# A minibinder at the surface of a NarL/FixJ response regulator

The target was a DNA-binding response regulator of the NarL/FixJ family from Chitinophaga. Its site was a largely helical surface that mixed nonpolar side chains with glutamines and positively charged residues.

Target sequence: MQIKLAIADGHPMILNGIKAMLAPEQHIQIRHTCTSAPALFEALYTDGADVLLLDIRLDAANSVTVCKQIKKLYPALQIIVLSDISETYHIRQLIRAGVSGFLLKSADQEALTAAINTVFAGRQYFDQQLQQLALQEMVMGKKRAHNDGLLTKREEEILTLIADEFSNQEIADRLFISLRTVETHRLKIVQKLAVRNTAGLVKEAMRRGLAE

The binder was a helical miniprotein of 94 residues.

Starting binder sequence: SNIVDKLAEFLDDLGITGKDLLDMLKIAEPKIVVEVLVKEYEEEYGEEVEEYDVDEAIEFLFEEAAKRLRRDYADDPEKAEEYLKELEEQRKNR

Here is the predicted structure of the unmutated complex.
Amino acid sequence: MQIKLAIADGHPMILNGIKAMLAPEQHIQIRHTCTSAPALFEALYTDGADVLLLDIRLDAANSVTVCKQIKKLYPALQIIVLSDISETYHIRQLIRAGVSGFLLKSADQEALTAAINTVFAGRQYFDQQLQQLALQEMVMGKKRAHNDGLLTKREEEILTLIADEFSNQEIADRLFISLRTVETHRLKIVQKLAVRNTAGLVKEAMRRGLAE
Amino acid sequence: SNIVDKLAEFLDDLGITGKDLLDMLKIAEPKIVVEVLVKEYEEEYGEEVEEYDVDEAIEFLFEEAAKRLRRDYADDPEKAEEYLKELEEQRKNR
Repeated sequence: MQIKLAIADGHPMILNGIKAMLAPEQHIQIRHTCTSAPALFEALYTDGADVLLLDIRLDAANSVTVCKQIKKLYPALQIIVLSDISETYHIRQLIRAGVSGFLLKSADQEALTAAINTVFAGRQYFDQQLQQLALQEMVMGKKRAHNDGLLTKREEEILTLIADEFSNQEIADRLFISLRTVETHRLKIVQKLAVRNTAGLVKEAMRRGLAE
Repeated sequence: SNIVDKLAEFLDDLGITGKDLLDMLKIAEPKIVVEVLVKEYEEEYGEEVEEYDVDEAIEFLFEEAAKRLRRDYADDPEKAEEYLKELEEQRKNR
């Protein structure tokens, strides 16, 4: 059986390169090559595909929006996003939009063919380098939100214990964490509450109803 | 003190949801997810994690993802079941 492939990238050199790399692969039939999102939607409406290679920056359109629209209209179409290393920031949103794979544009013929075969079979394909970058970006997003001014549950516990006059070592012992971890939490609390010293921490704990 | 307690604390502190864990496990092999979480734990708390059982940590991630998905979507059982099915698929495919 032949895999019906669509390719969408605003750069003709990329389209031609992919066509050349896949020319020996007799089981892959390139049905569409598109340089814009409107052209892609018209091509898919006219004639279906099994797999789509989609440039992460296809024209000015948001690739997350394009992927969501495609998956709504063509739920069986497997999407592999093509990206360069500098454009991994959207990978989480693209996964949630239903993308089946991610591949670097520097991928060789073997990787490209493997990705197409894998997603056609109903499995997912993510380049290992992109896996690490995407995970790091997801965690960094959570770290930025964590430091965004609201105390976490653990930070409130520590603030309460500070206000009850426990030492850092006593807090560490009570919470079963290291002294260094207590110190790190304390620094974050100081930064989030914009106070200068322990008296400021106690005052703020009283204002918040965490201590008398 | 052991790896599962440290990861549980880290996930709670950062507000990492069951859907977040599922997304991570869909993106990468479970071993890589553990390695990234441990590295980011060390950077966040300034504390080195000593040697740990990787398979125990992987099992923890799948168990914790399932637990959080059930909790997070208690009011939407169809969505919970959908995500739990996706999680089980990742577990079988590794």

All structures and binding outcomes here were predicted computationally, and none was measured in an experiment. Each round made one swap in the best design so far, and only improvements were carried forward.

## The far end of binder helix 3

Round 1 made E47→S in the loop after helix 3, where the glutamate had hydrogen-bonded to the target's T181. With this swap, the binder's predicted hold was essentially unchanged. The shorter serine found no lasting partner, suggesting that the hydrogen bond had contributed little.

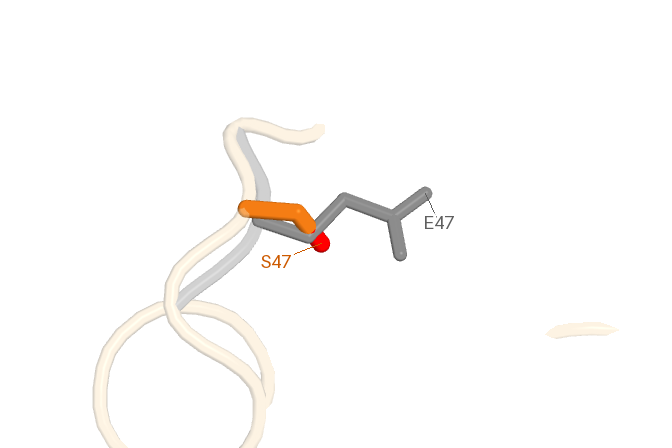
E47→S, with no target residue near enough to draw; close-ups show the old side chain in gray, the new in orange and target residues in blue. Throughout, dashed lines are the polar contacts of just the one model drawn; the discussion ignores those that don't recur across predictions.

In round 2, E43→D shortened a helix 3 side chain that had only grazed the target's K143. Predicted binding stayed put. Aspartate kept the charge and the same glancing contact, so there was probably little to gain or lose.

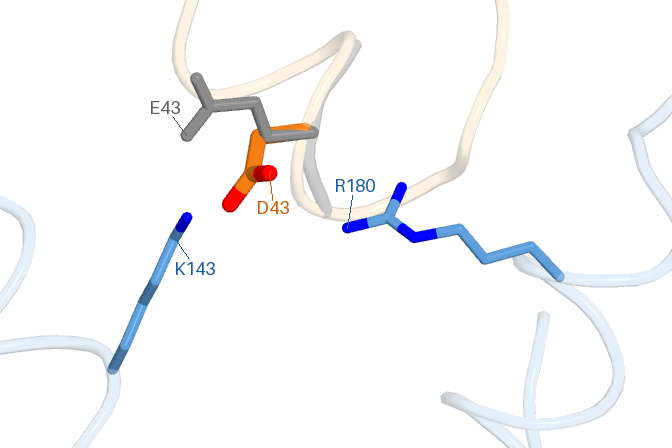
E43→D, shown with the target's K143 and R180.

## Binder helix 2 and the adjoining loop

Round 3 brought K26→M to helix 2, where lysine had brushed the target's I95, Q124 and F126. The swap was expected to strengthen the complex, and it was carried forward. Methionine packed against the target's I95 and R96. Elsewhere, the binder's E86 gained a salt bridge to R96, while its K19 came near the like-charged target R92. A flexible, nonpolar side chain probably suited the isoleucine and the arginine's hydrocarbon stem better than another positive charge did.

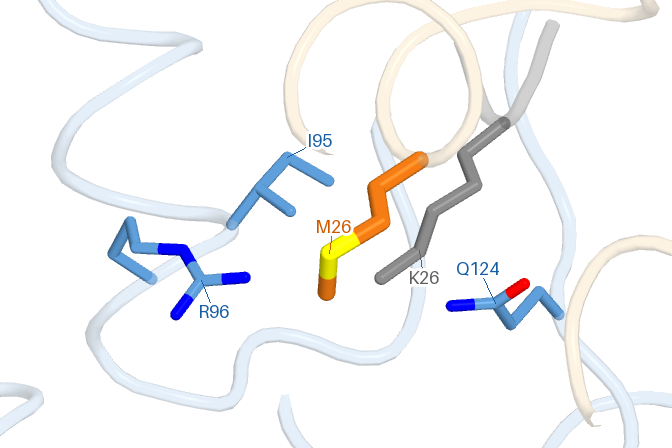
K26→M, shown with the target's I95, R96 and Q124.

Round 4 made E29→R at a loop residue with a backbone hydrogen bond to the target's Q131. The modelled grip was about as tight as that of the best design so far. The bond survived, and its reliance on backbone may explain why reversing the charge mattered so little.

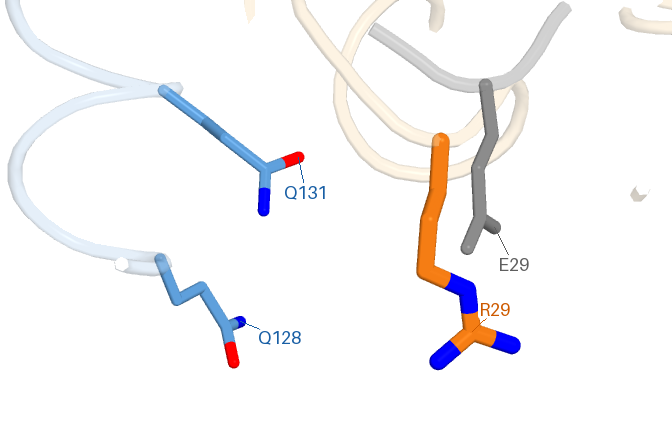
E29→R, shown with the target's Q128 and Q131.

In round 5, L22→V trimmed a helix 2 leucine that had made only slight contact with the target's R96. The computed hold remained much the same. Valine met R96 just as lightly, consistent with a position on the margin of the interface.

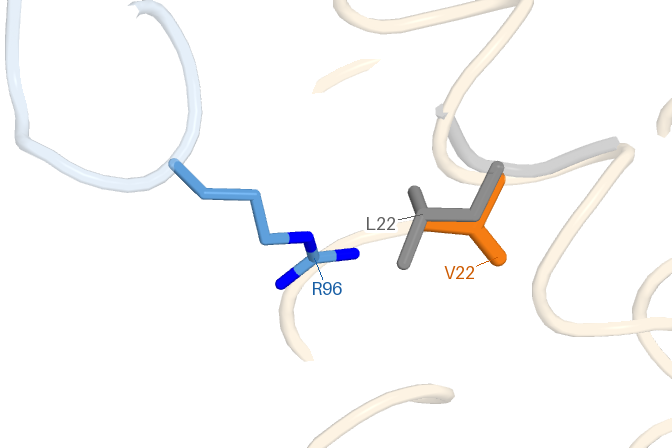
L22→V, shown with the target's R96.

## Around the target's R92 and R96

Round 6 made D20→Q in helix 2, where aspartate had formed salt bridges with the target's R92 and K142. Predicted binding went down sharply. Glutamine merely skimmed the target's M138 and K142, and the binder's M26 came off the target's I95. The likely cost was giving up both salt bridges with nothing substantial in their place.

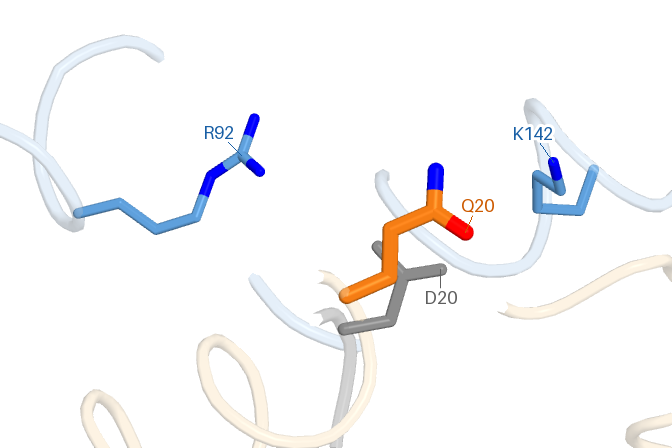
D20→Q, shown with the target's R92 and K142.

In round 7, M26→A shortened the side chain that had rested on the target's I95 and R96. This was expected to weaken the complex greatly. Alanine made no stable contact, and the bridge from binder D20 to target R92 disappeared. Nonpolar character alone was apparently insufficient without the length to reach the surface.

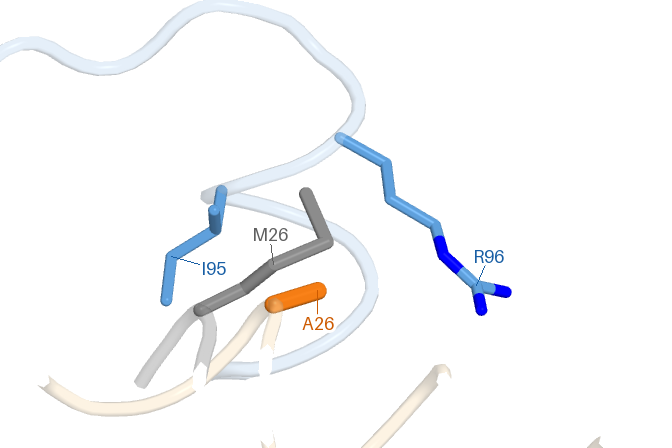
M26→A, shown with the target's I95 and R96.

Round 8 made D23→E in helix 2, where aspartate had packed against the target's R92 and formed salt bridges with both R92 and R96. The binder was predicted to grip more loosely than the best design so far. Glutamate kept both bridges but lost the packing, and the binder's E86 parted from R96. The extra methylene probably disturbed a closely fitted cluster of charges.

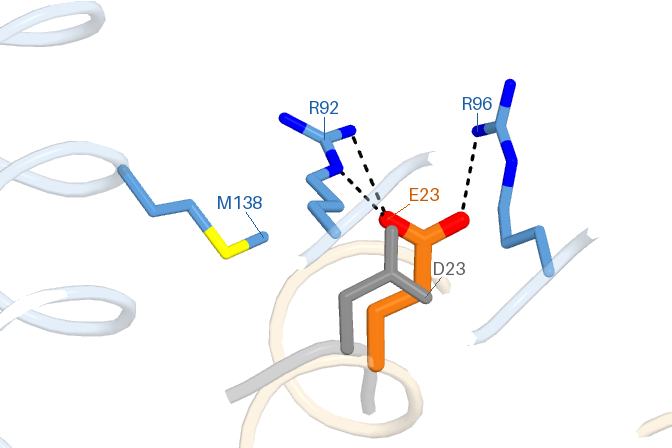
D23→E, shown with the target's R92, R96 and M138.

Round 9 turned to helix 5 with E86→D, at the glutamate that had paired with the target's R96. The modelled hold loosened. Aspartate had no steady contact with the target, presumably because it held the same charge on too short an arm.

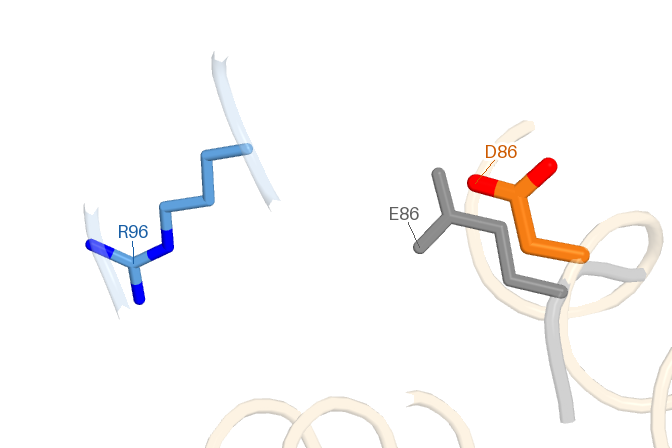
E86→D, shown with the target's R96.

In round 10, D23→K replaced the binder aspartate that had bridged the target's R92 and R96. Computed binding fell steeply. Lysine packed against the target's M138 instead, and the binder's D20 also lost its bridge to R92. A positive charge was probably repelled by the arginines that the acid had attracted.

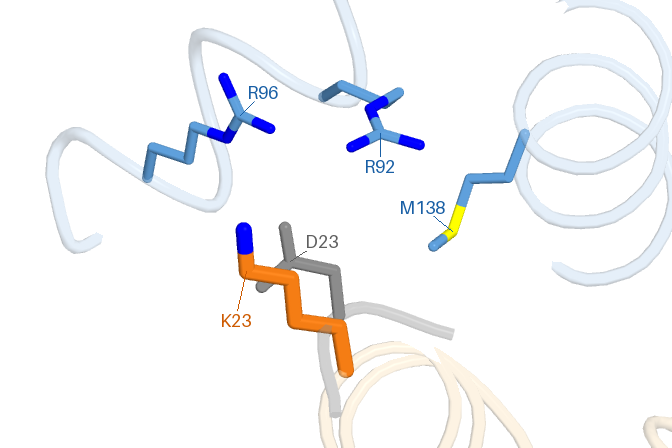
D23→K, shown with the target's R92, R96 and M138.

Round 11 made E86→K, reversing the charge of the helix 5 partner of the target's R96. The complex was expected to be weaker. Lysine found no lasting contact, and although the binder's D20 picked up a bridge to R96, its D23 and I27 stopped packing against the target's R92. Together with round 9, this suggested that the position needed both negative charge and reach.

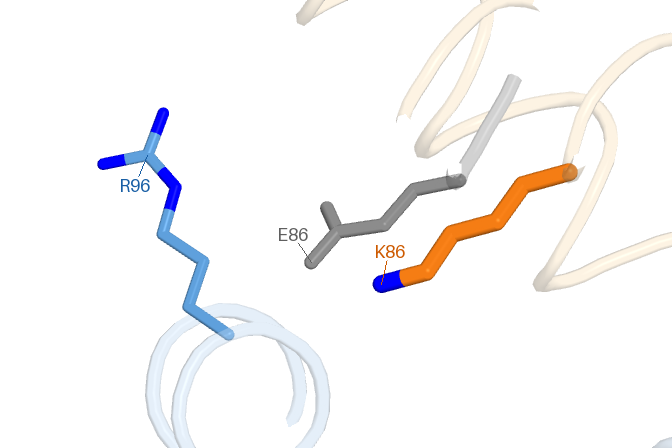
E86→K, shown with the target's R96.

## The target's L135 face and its flanks

In round 12, V36→T added a hydroxyl in helix 3, where valine had packed against the target's Q132, L135 and Q136. The predicted grip roughly matched that of the best design so far. Threonine retained only the L135 contact, and its valine-like shape may have been enough.

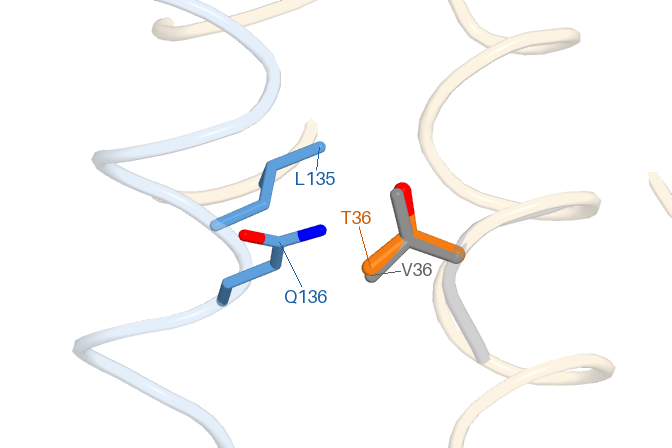
V36→T, shown with the target's L135 and Q136.

Round 13 made D23→Q, placing an amide where the binder's acid had engaged the target's R92 and R96. The computed hold loosened greatly. Glutamine only brushed the target's I95, R96 and M138, and the bridge from binder D20 to target R92 was lost again. Since similarly sized glutamate had cost less, charge appeared to be the main need here, with length secondary.

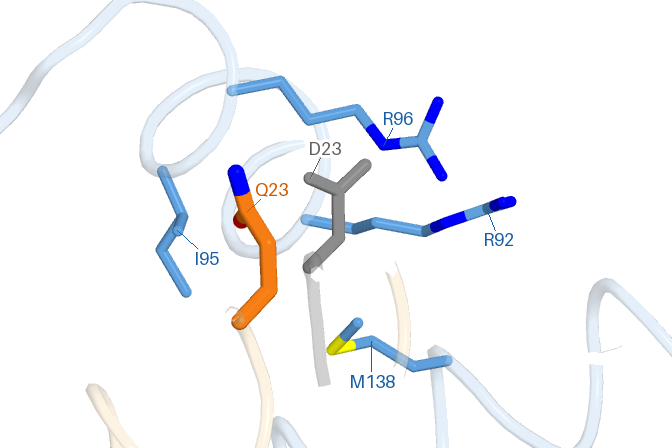
D23→Q, shown with the target's R92, I95, R96 and M138.

In round 14, V33→W enlarged a helix 3 residue that had lain against the target's L135. Predicted binding went down by a wide margin. Tryptophan still packed on L135, and the binder's G46 gained a backbone hydrogen bond to the target's R180. These contacts did not explain the loss, though the bulky ring may have altered how the helix sat.

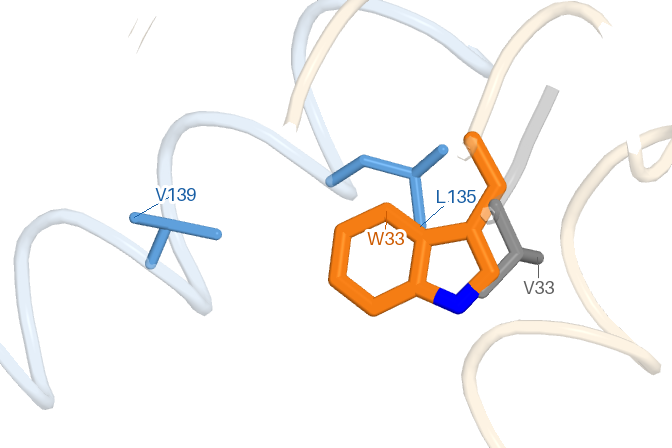
V33→W, shown with the target's L135 and V139.

Round 15 made E9→L in helix 1, where glutamate had formed a salt bridge with the target's R154. This was expected to leave the complex about as strong as before. Leucine packed against the target's T184, while the binder's E44 lost its bridge to target K188 and its Y45 left target H185. Either the new packing compensated or these outlying contacts counted for little.

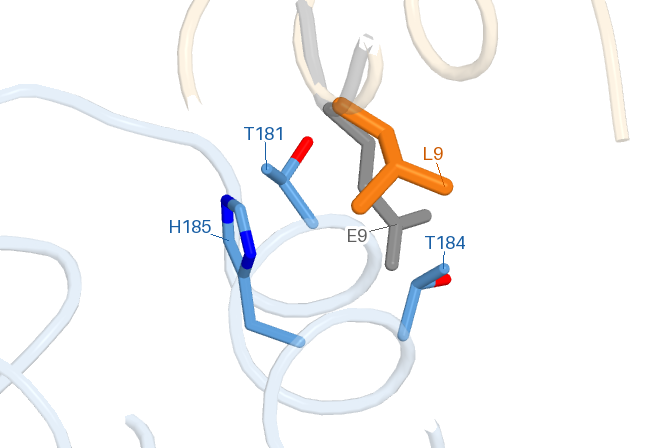
E9→L, shown with the target's T181, T184 and H185.

In round 16, D20→Y put an aromatic ring in place of the binder acid that had paired with the target's R92 and K142. The modelled grip was about as tight as that of the best design so far. Tyrosine packed against the target's R92, M138 and K142 and hydrogen-bonded to the backbone of M138. Unlike glutamine, it seemed to repay the lost salt bridges with broad contact.

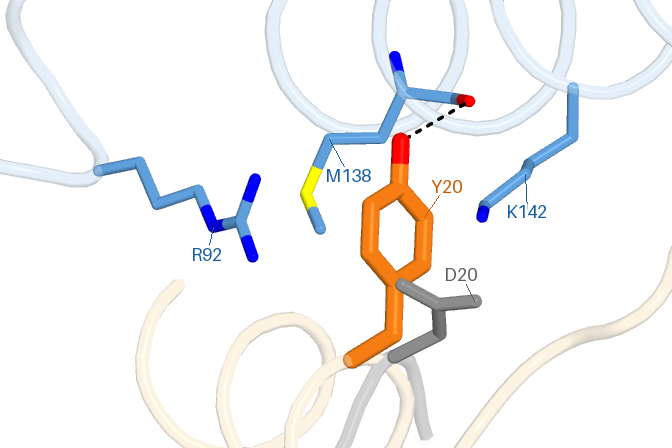
D20→Y, shown with the target's R92, M138 and K142.

## The loop between binder helices 2 and 3

Round 17 made A28→L, where the loop's alanine had packed against the target's Q131 and L135. The predicted hold became much looser. Leucine touched the same pair, but the binder's I27 lost its packing on L135 and its D20 lost the bridge to target R92. The larger side chain probably acted as a wedge, displacing neighboring contacts.

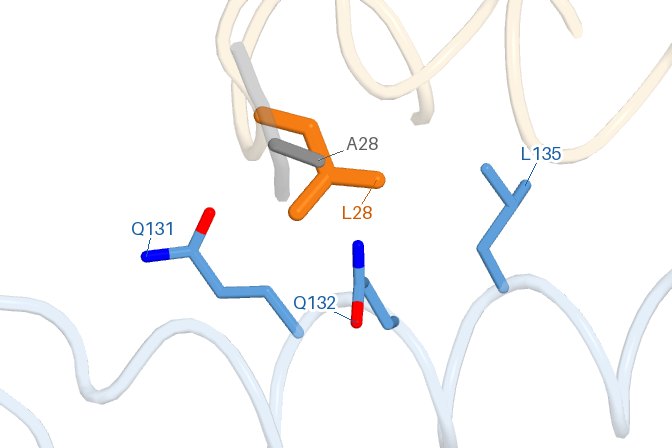
A28→L, shown with the target's Q131, Q132 and L135.

In round 18, A28→G removed the methyl group that had rested on the target's Q131 and L135. Predicted binding went up, and the swap was kept. Glycine itself hardly met those residues, but the binder's F10 gained packing on target V139 and its I32 on target Q131. Less bulk, or a more flexible loop, may have let the binder settle closer.

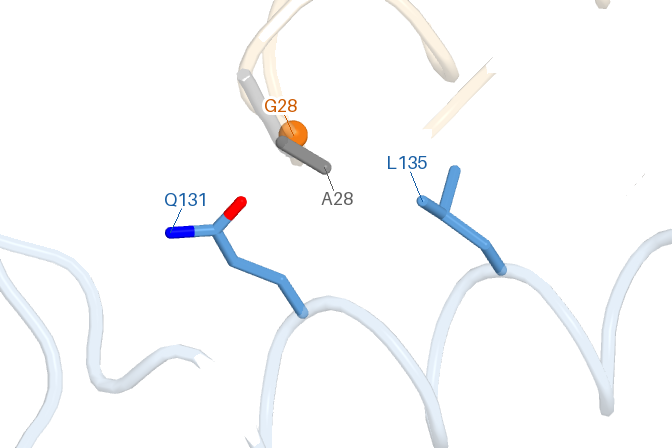
A28→G, shown with the target's Q131 and L135.

## The interface as a whole

The best design overall carried K26→M + A28→G. It was predicted to bind far better than the starting design, with a confidently modelled interface.

Final binder sequence: SNIVDKLAEFLDDLGITGKDLLDMLMIGEPKIVVEVLVKEYEEEYGEEVEEYDVDEAIEFLFEEAAKRLRRDYADDPEKAEEYLKELEEQRKNR

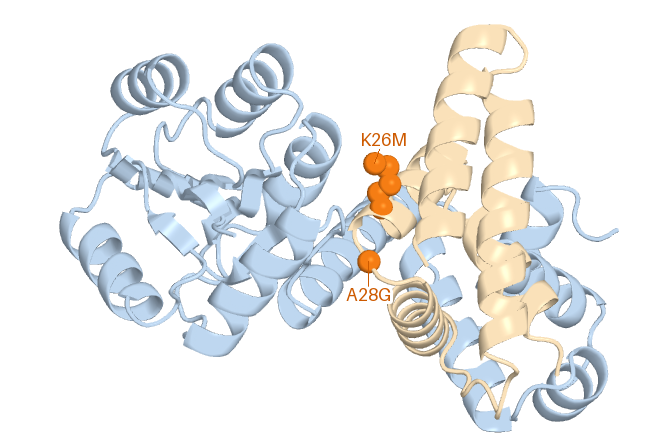
The final complex, with the target in pale blue, the binder in pale orange and the side chains changed from the start as orange spheres.

The predictions favored acids of the right length facing the target's R92 and R96: aspartate at binder position 23 and glutamate at 86. Position 20 accepted either aspartate for salt bridges or tyrosine for packing, while position 26 did best with a long, nonpolar methionine against the target's I95.

Near the target's L135, the predictions favored compact binder residues, with glycine at 28, valine at 33 and valine or threonine at 36. The binder's M24 and I27 also packed there, and its F10, L14 and E40 met the target's V139 to K143 stretch, but these were never varied. Binder positions 9, 22, 29, 43 and 47 each tolerated the one swap tried.

The choices predicted to be worth avoiding in the binder were glutamine at 20, a neutral or positive residue at 23, lysine or aspartate at 86, a short side chain at 26, and added bulk at 28 or 33.